Engineer: The target is a GNAT family protein from Leuconostoc suionicum: MGYWIQSKFKNRGIMTKSVRKVCEYAFENSGLNKLSLFADVENIGSNAVARHARFSYLATHQDYYVHRGQFRDMNEYYLLKRDF

The starting binder is an antibody Fv: VH: QVQLQESGPGLVKPSETLSLTCTVSGGSISSSVYYWGWIRQPPGKGLEWIGSIFSLEVTNYNPSLKSRVTISVDTSKNQFSLKMNSMTAADTAVYYCARGELLITEYIVYLFGFYFDYWGQGTLVTVSS VL: QSALTQPPSVSGAPGQRVAISCTGSSANIGARNYVHWYQQLPRTAPKLLIYGNNKRPSGVPDRFSGSQSGTSASLVITGLQPEDEADYFCQSNEGFTGETVFGTGTKVTVL

Predicted complex (target, then binder):
Amino acid sequence: MGYWIQSKFKNRGIMTKSVRKVCEYAFENSGLNKLSLFADVENIGSNAVARHARFSYLATHQDYYVHRGQFRDMNEYYLLKRDF
Amino acid sequence: QVQLQESGPGLVKPSETLSLTCTVSGGSISSSVYYWGWIRQPPGKGLEWIGSIFSLEVTNYNPSLKSRVTISVDTSKNQFSLKMNSMTAADTAVYYCARGELLITEYIVYLFGFYFDYWGQGTLVTVSS
Amino acid sequence: QSALTQPPSVSGAPGQRVAISCTGSSANIGARNYVHWYQQLPRTAPKLLIYGNNKRPSGVPDRFSGSQSGTSASLVITGLQPEDEADYFCQSNEGFTGETVFGTGTKVTVL
Repeated sequence: MGYWIQSKFKNRGIMTKSVRKVCEYAFENSGLNKLSLFADVENIGSNAVARHARFSYLATHQDYYVHRGQFRDMNEYYLLKRDF
Repeated sequence: QVQLQESGPGLVKPSETLSLTCTVSGGSISSSVYYWGWIRQPPGKGLEWIGSIFSLEVTNYNPSLKSRVTISVDTSKNQFSLKMNSMTAADTAVYYCARGELLITEYIVYLFGFYFDYWGQGTLVTVSS
Repeated sequence: QSALTQPPSVSGAPGQRVAISCTGSSANIGARNYVHWYQQLPRTAPKLLIYGNNKRPSGVPDRFSGSQSGTSASLVITGLQPEDEADYFCQSNEGFTGETVFGTGTKVTVL
């Protein structure tokens, strides 16, 4: 757990900055008010990026998709334009 | 208009490293909202995604090629590059560079969904002894 | 990473309708990932034809349409014309990652 988490997080700051710039682009160029981000529950890095990019947790969708014969749960996050 | 052009050697010996460069004109490679990708096509065969770089630093590679591929960016020259080690005859192909656009639907931005809206002309790389 | 499966070839006479299937798995198309399509004319680079399952870029005629259902997608060409003779490739993301995958390709022959 410790080594795995540390190794997975070394690029988190860069990805967080990239996600924030994508949000800015989307809000400015498409008239969107709300953005959604989905991350597999077991993808610790992607879920950390969602939180660090200041998305809010909305829900966990159980059995959202199948990967390699197993059902996978999915976290849904959102970001409102007024909170950006 | 954004234009992409591949450059590099057309002939590589087995076991050597391929080095290709894509020069971007009519736009900036420093844009953090685009993917910059490499795709190859063996003669008479289909397209194979090699890898892409997003936001100048975040790379993703085809798992079957990952151990021998590196993609990098030189913002001062408005270029991105492919290095592929340990070339074999199976690596003979036309190599394309391309720009990836993020998919935006009605109320959802797919942060890692992308499609290639501009392609280079392609460059044939032959691996032979 | 497995390629998306397409028929190797389809054919039709001018004016006819042809359909090209693109079959993936629960890890790509079946994970609710969108499908994009490319046209490759002989000895040229691929060109974006359809993105986001069913959207046409400017300049692509409306006789090209796309759809997605389950683990599969379809490209339909109605009113087939001689210049539609080309290779066609689908593309979709693998899971919810920055990885992507192309289809095996389909040659459309105009009889």

Analyst: All structures and binding effects here are predicted, not measured.

Engineer: Numbering each chain sequentially, with H: and L: for the binder's heavy and light chains and no prefix for the target, does L:R32L disrupt association?

Analyst: No, predicted association is essentially unaffected. The starting binder has no reliable pose. In this candidate the CDR-L1 leucine rests against F38 and Y64, but that hydrophobic contact brings no clear gain. The starting design remains the template on which substitutions are made.

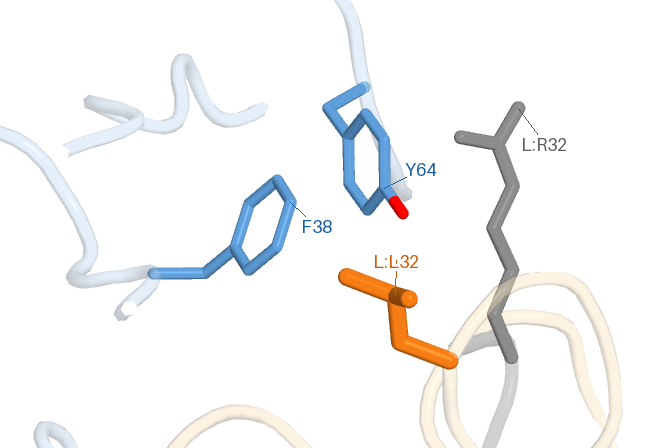
L:R32L beside F38 and Y64, with the old side chain gray, the new one orange and target residues blue. Here and below, any dashes link polar atoms that lie close in one sampled model; the discussion ignores those that don't recur across predictions.

Engineer: What would you expect from L:F96M?

Analyst: Expect roughly unchanged binding. With either phenylalanine or flexible methionine at this CDR-L3 position, the binder cannot be placed with confidence. The template stays.

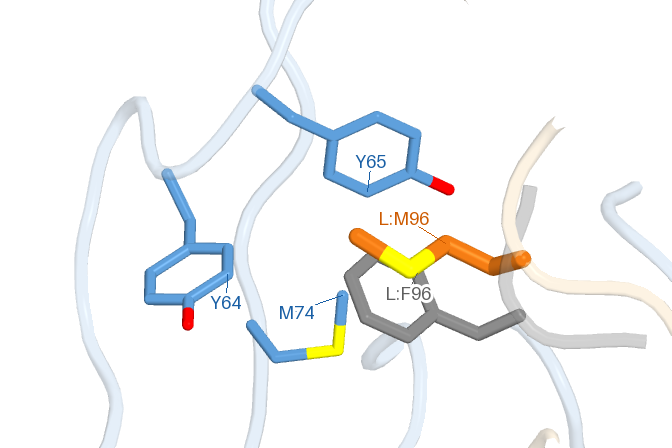
L:F96M with target residues Y64, Y65 and M74.

Engineer: Does the candidate with H:V58I, H:I108L and H:V109Y bind more tightly than the template?

Analyst: Yes, it is predicted to bind more tightly, and a credible pose emerges. H:I58 in CDR-H2 meets M15. In CDR-H3, H:L108 touches V22 and forms a backbone hydrogen bond with strand residue S36, while H:Y109 lies against F38. Strand pairing flanked by hydrophobic contacts plausibly anchors the loop, though no single substitution can take the credit. All three enter the template.

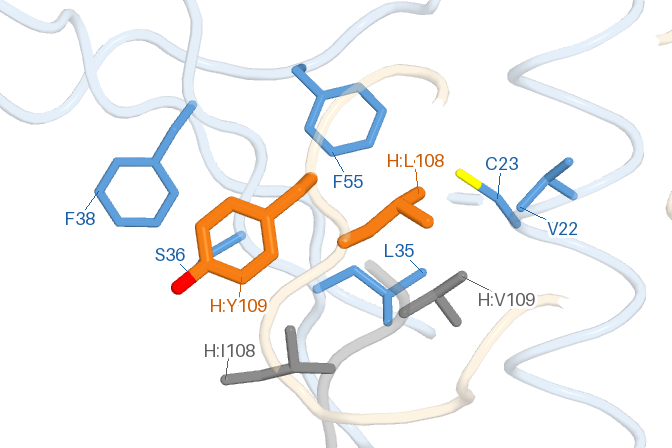
H:I108L and H:V109Y with V22, C23, L35, S36, F38 and F55, the old binder laid onto the new pose.

Engineer: Does H:F54W disrupt association?

Analyst: No, modelled association is about the same. The CDR-H2 phenylalanine sits against helix residue S18, and the larger tryptophan also reaches M15. The extra reach apparently adds little, so phenylalanine stays.

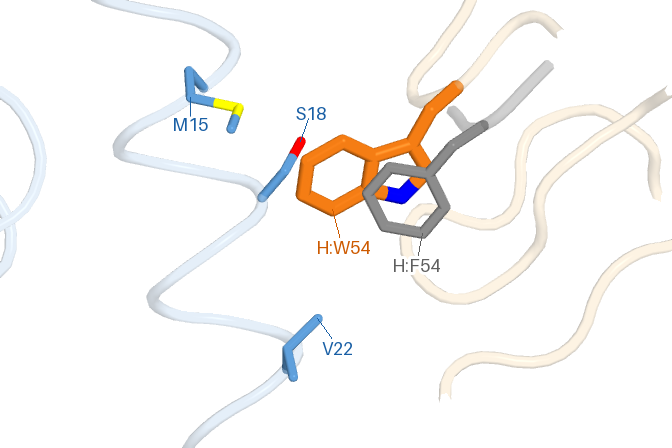
H:F54W with M15, S18 and V22.

Engineer: What would you expect from H:V33F, H:I58Y and H:E106G together?

Analyst: Expect weaker binding, likely. In the template, H:V33 in CDR-H1 contacts V22 and Y25, H:I58 contacts M15, and H:E106 in CDR-H3 pairs its backbone with S36. The candidate has no dependable pose. The rings may crowd the helix, or glycine may loosen the loop. None is kept.

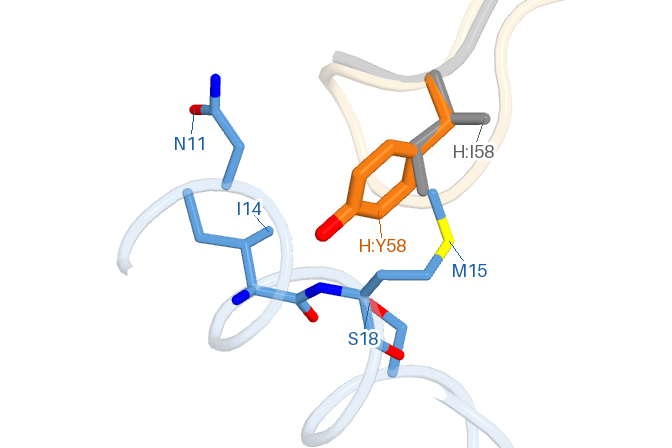
H:I58Y with N11, I14, M15 and S18, the candidate laid onto the template's pose.

Engineer: Does combining H:Y110R, H:L111F and L:F96L tighten binding?

Analyst: No; predicted binding is weaker. In CDR-H3, H:Y110 lies among M15, V19, L37, S46 and V49, and H:L111 meets M15. L:F96 contacts Y64, Y65 and M74. After substitution the placement becomes uncertain. Arginine's charge may suit that largely nonpolar patch poorly, but its effect is not isolated. The template stands.

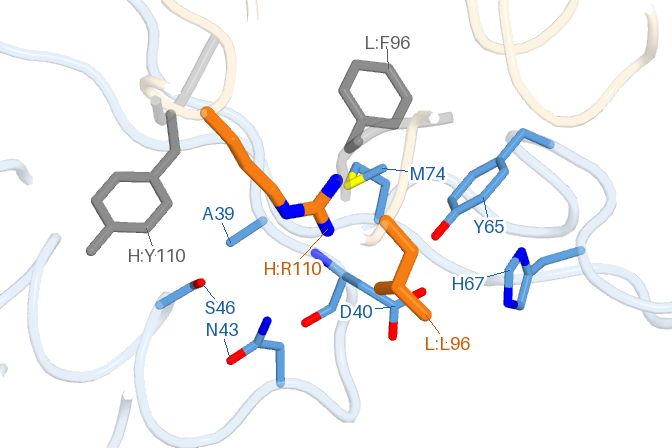
H:Y110R and L:F96L with A39, D40, N43, S46, Y65, H67 and M74.

Engineer: Does H:I104N disrupt association?

Analyst: Yes, association is predicted to suffer badly. This CDR-H3 isoleucine rests on helix residues Y25 and A26, and with asparagine no convincing pose remains. One possibility is that the amide gives up water there without finding hydrogen-bond partners. Isoleucine stays.

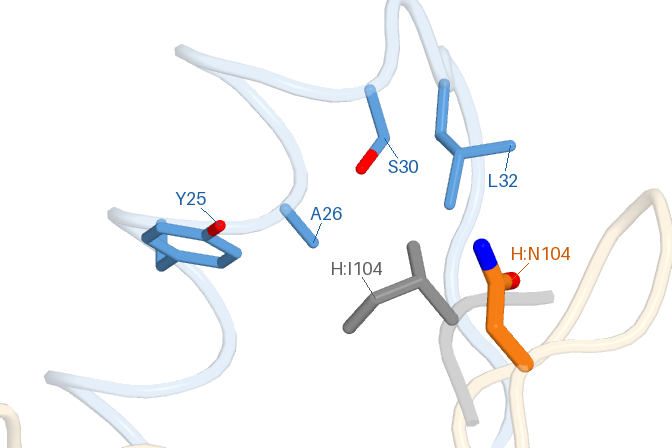
H:I104N with Y25, A26, S30 and L32.

Engineer: What should I expect from H:L108I, H:Y110R and L:R32G?

Analyst: Expect weaker binding, probably. The template has H:L108 against V22 and paired with S36, H:Y110 in its nonpolar patch, and L:R32 hydrogen-bonded to Y64. The candidate cannot be reliably placed and is dropped. Arginine at H:110 is again a suspect, though again it comes with other changes.

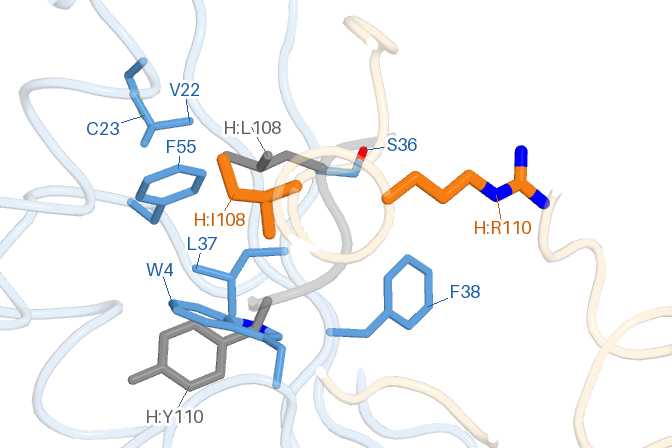
H:L108I and H:Y110R with W4, V22, C23, S36, L37, F38 and F55.

Engineer: Does the H:L111P candidate bind more tightly than the template?

Analyst: Yes, far more tightly in the prediction. Leucine's contact with M15 goes, and proline only grazes N43 and S46, but H:L108 gains a backbone hydrogen bond with F38. H:V33 moves from Y25 to K21, and H:I104 picks up V22 as H:L102 loses it. Proline restricts the backbone, so it may shape CDR-H3 for more extensive strand pairing. It joins the template.

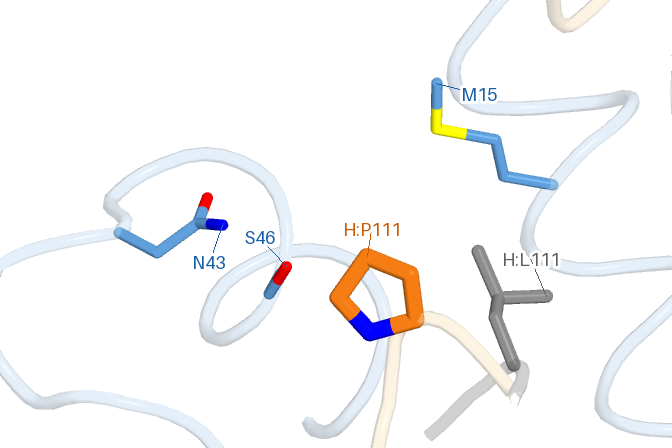
H:L111P with M15, N43 and S46.

Engineer: Does H:Y110S disrupt association?

Analyst: No, computed association hardly changes. The ring's packing against V19, L37, S46 and V49 disappears, but serine keeps the backbone bond to F38 and hydrogen-bonds to S46. Elsewhere, H:F54 gains contact with M15, H:E57 with N11 and H:L108 with V22. These gains may offset the missing ring. The template keeps tyrosine.

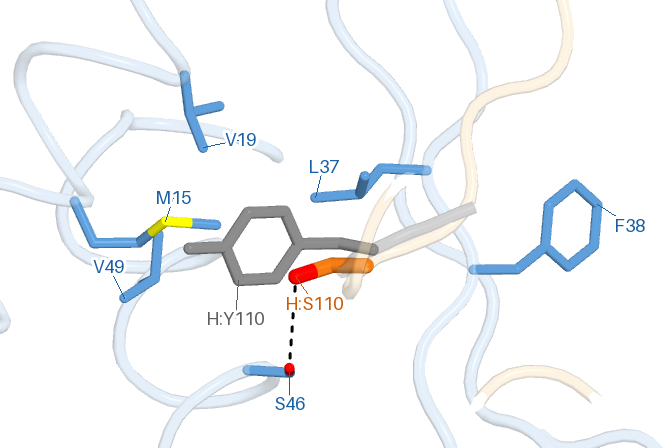
H:Y110S with M15, V19, L37, F38, S46 and V49.

Engineer: What would you expect if H:L108F, H:P111W and L:E94Q were applied?

Analyst: Expect much weaker binding. H:F108 keeps the backbone bonds and adds contact with L35 and L37. H:W111 has no lasting contact, and L:Q94 in CDR-L3 loses glutamate's faint touch on H67. H:L102 and H:Y110 gain packing, but H:V33 loses it with K21, H:I104 with V22 and H:Y109 with Y64. Removing proline's constraint could contribute. The template is unchanged.

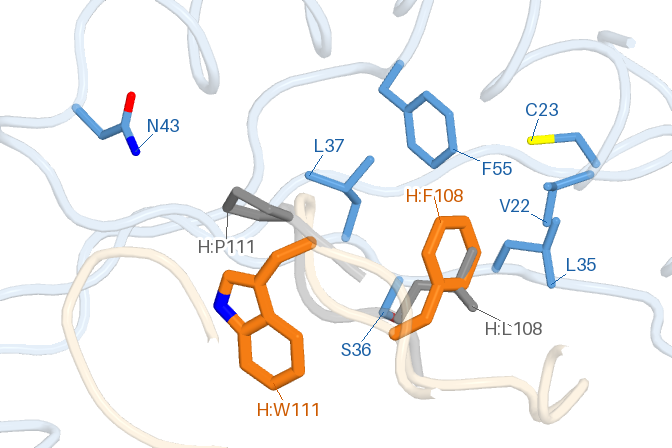
H:L108F and H:P111W with V22, C23, L35, S36, L37, N43 and F55.

Engineer: Is binding tighter with H:F54Y, H:L108F and H:Y109R?

Analyst: No; predicted binding is far weaker. H:Y109 lies against F38 and Y64 and hydrogen-bonds to Y64, whereas arginine only brushes F38. H:Y54 keeps little of the S18 contact. H:F108 stays paired and reaches V22, A26 and L35, while H:I104 loses V22 and H:V33 loses K21. The missing ring at H:109 is a plausible cause, among others. Nothing carries forward.

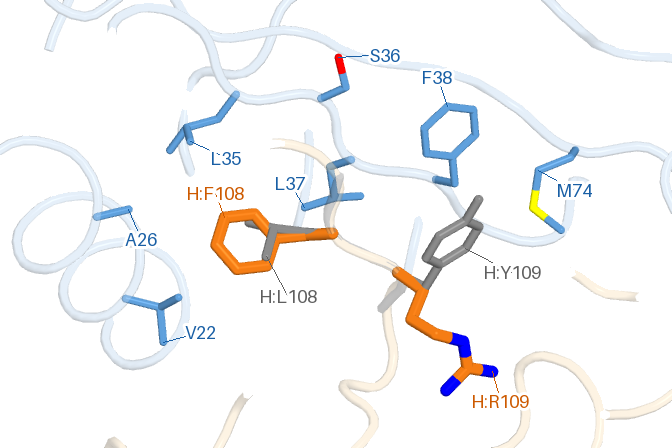
H:L108F and H:Y109R with V22, A26, L35, S36, L37, F38 and M74.

Engineer: Do H:S55I, H:Y109V and H:Y110F disrupt association?

Analyst: Yes, modelled association is severely disrupted. In CDR-H2, H:I55 trades serine's hydrogen bond to S18 for packing. H:F110 retains tyrosine's contacts and adds M15, but H:V109 loses Y64 and scarcely reaches F38. L:S26 gains V66, and H:I104 loses V22. This again suggests, without proving, that H:Y109 matters. The template holds.

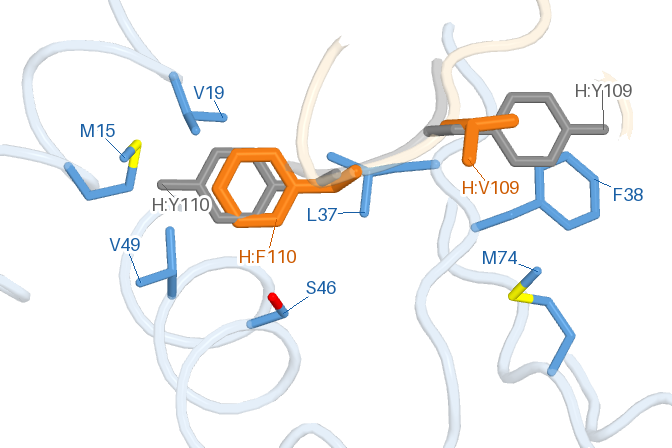
H:Y110F and H:Y109V with M15, V19, L37, F38, S46, V49 and M74.

Engineer: What would you expect from H:S55T, H:Y107R and L:S26G?

Analyst: Expect stronger binding, probably. In CDR-H3, H:Y107 contacts S36 and F38; arginine keeps F38 and hydrogen-bonds to Y64, as suits a long side chain with a polar tip. H:T55 packs against S18 in place of a hydrogen bond, and L:26 in CDR-L1 remains peripheral, near V66. L:E94 gains a hydrogen bond to H67, L:F96 exchanges Y65 for D40, H:V33 returns from K21 to Y25, and H:I104 loses V22. The credit cannot be divided, and all three enter the template.

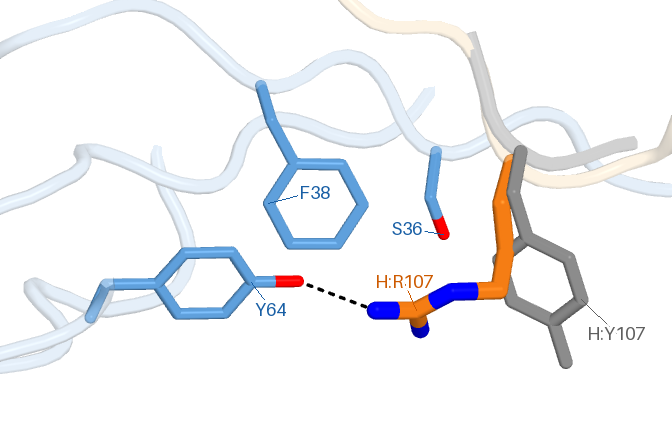
H:Y107R with S36, F38 and Y64.

Engineer: Does the H:I104S candidate bind more tightly?

Analyst: No, predicted binding is essentially unchanged. Isoleucine's packing against Y25 and A26 gives way to glancing contact with Y25 and S30. A hydrophobic residue therefore seems dispensable in this template. The contacts do not explain why asparagine fares so differently in the earlier one. Isoleucine is retained.

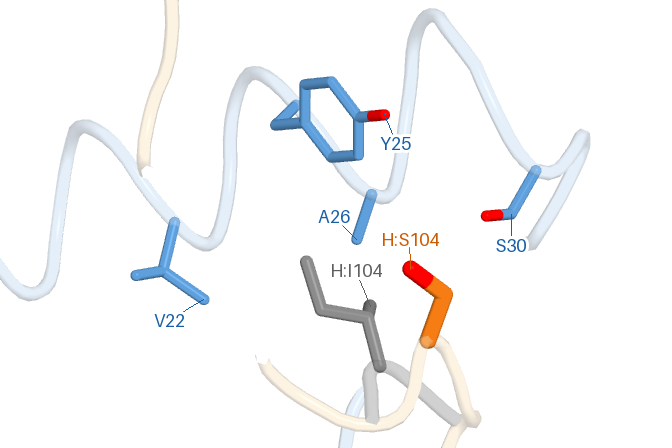
H:I104S with V22, Y25, A26 and S30.

Engineer: Do H:R107G, H:Y109V and H:P111L disrupt association?

Analyst: Yes, predicted association is greatly weakened. The pose shifts, and H:107 and H:109 both lose F38 and Y64. Glycine merely skims L32 and K34, valine skims V22, L35 and S36, and H:L111 ends up near M1. H:T55 gains a hydrogen bond to S18, but H:E106 and H:L108 lose their backbone bonds to S36. The replaced residues may jointly keep the loop aligned with the strand, and they stay in the template.

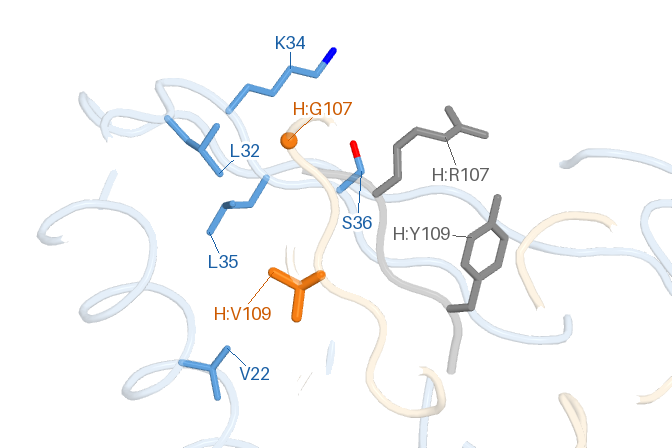
H:Y109V and H:R107G with V22, L32, K34, L35 and S36, the old binder laid onto the new pose.

Engineer: What should I expect from H:V33Q, H:L102M and H:Y110N?

Analyst: Expect weaker binding, likely. Glutamine loses valine's contact with Y25, while H:M102 in CDR-H3 still meets V22. H:N110 keeps the F38 backbone bond and hydrogen-bonds to S46, but gives up V19, L37 and V49. Among other shifts, H:E57 gains a salt bridge with K10 and H:F112 loses V22. Since serine is tolerated at H:110, the missing ring alone may not explain the decline. The candidate is set aside.

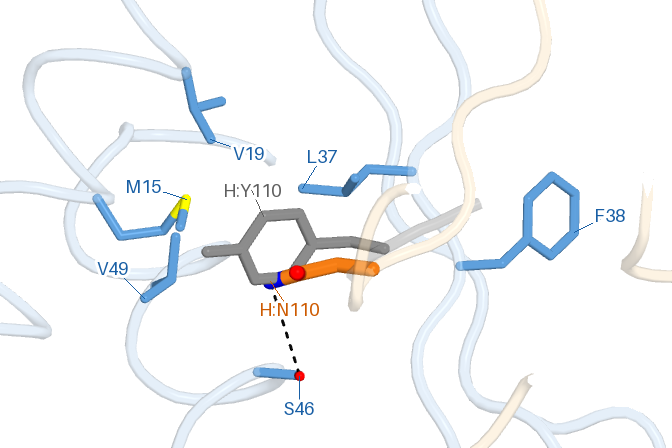
H:Y110N with M15, V19, L37, F38, S46 and V49.

Engineer: Does the candidate with H:F54H, H:T55D and H:P111Q bind more tightly?

Analyst: No; computed binding is far weaker. Histidine loses phenylalanine's contact with V22 and most of that with S18. H:D55 turns from S18 to a salt bridge with K21, and H:Q111 lacks even proline's light contacts. H:Y110 loses its backbone bond to F38, and H:Y109 its packing against Y64. The salt bridge apparently cannot offset poorer packing and pairing, so the template stays.

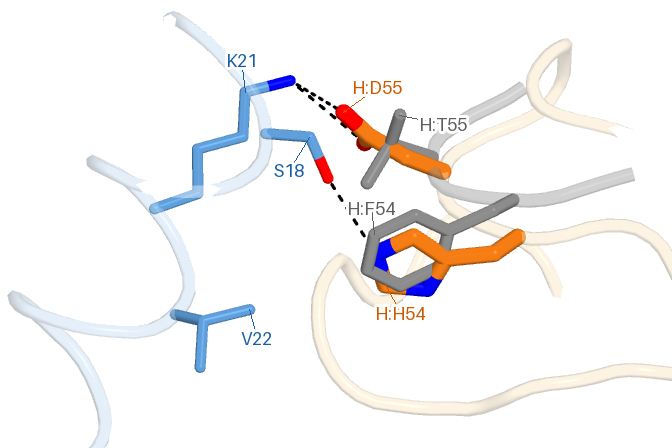
H:T55D and H:F54H with S18, K21 and V22.

Engineer: Which design is best overall?

Analyst: The one carrying H:S55T, H:V58I, H:Y107R, H:I108L, H:V109Y, H:L111P and L:S26G. It has a confidently modelled interface and is predicted to bind far better than the start: VH: QVQLQESGPGLVKPSETLSLTCTVSGGSISSSVYYWGWIRQPPGKGLEWIGSIFTLEITNYNPSLKSRVTISVDTSKNQFSLKMNSMTAADTAVYYCARGELLITERLYYPFGFYFDYWGQGTLVTVSS VL: QSALTQPPSVSGAPGQRVAISCTGSGANIGARNYVHWYQQLPRTAPKLLIYGNNKRPSGVPDRFSGSQSGTSASLVITGLQPEDEADYFCQSNEGFTGETVFGTGTKVTVL

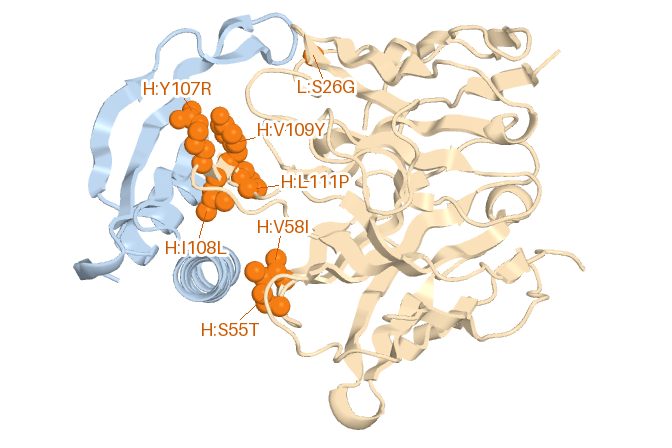
The whole final complex, with the target pale blue, the binder pale orange and side chains that differ from the start as orange spheres.

Engineer: What does this target want from a binder?

Analyst: The predictions favor a CDR-H3 that pairs with the target strand at S36 and F38 through the backbones of H:E106, H:L108 and H:Y110. Proline at H:111 is the one gain isolated by a single substitution, probably acting through loop shape. Grouped substitutions support leucine at H:108, with arginine at H:107 and tyrosine at H:109 both covering F38 and hydrogen-bonding to Y64.

Around that core, the favored design lays hydrophobic side chains at H:33, H:54, H:58, H:102, H:104 and H:112 along the helix from I14 to A26. The light chain adds L:E94 at H67 and L:F96 against D40, E42, N43 and H67. Serine is tolerated at H:104 or H:110, without benefit.

The predictions disfavor asparagine at H:104. They also disfavor combinations that replace H:P111 or H:Y109, or put phenylalanine at H:108 or arginine at H:110, though individual blame is uncertain. Preserving the strand pairing and the contacts with F38 and Y64 looks more valuable than adding bulk or a salt bridge.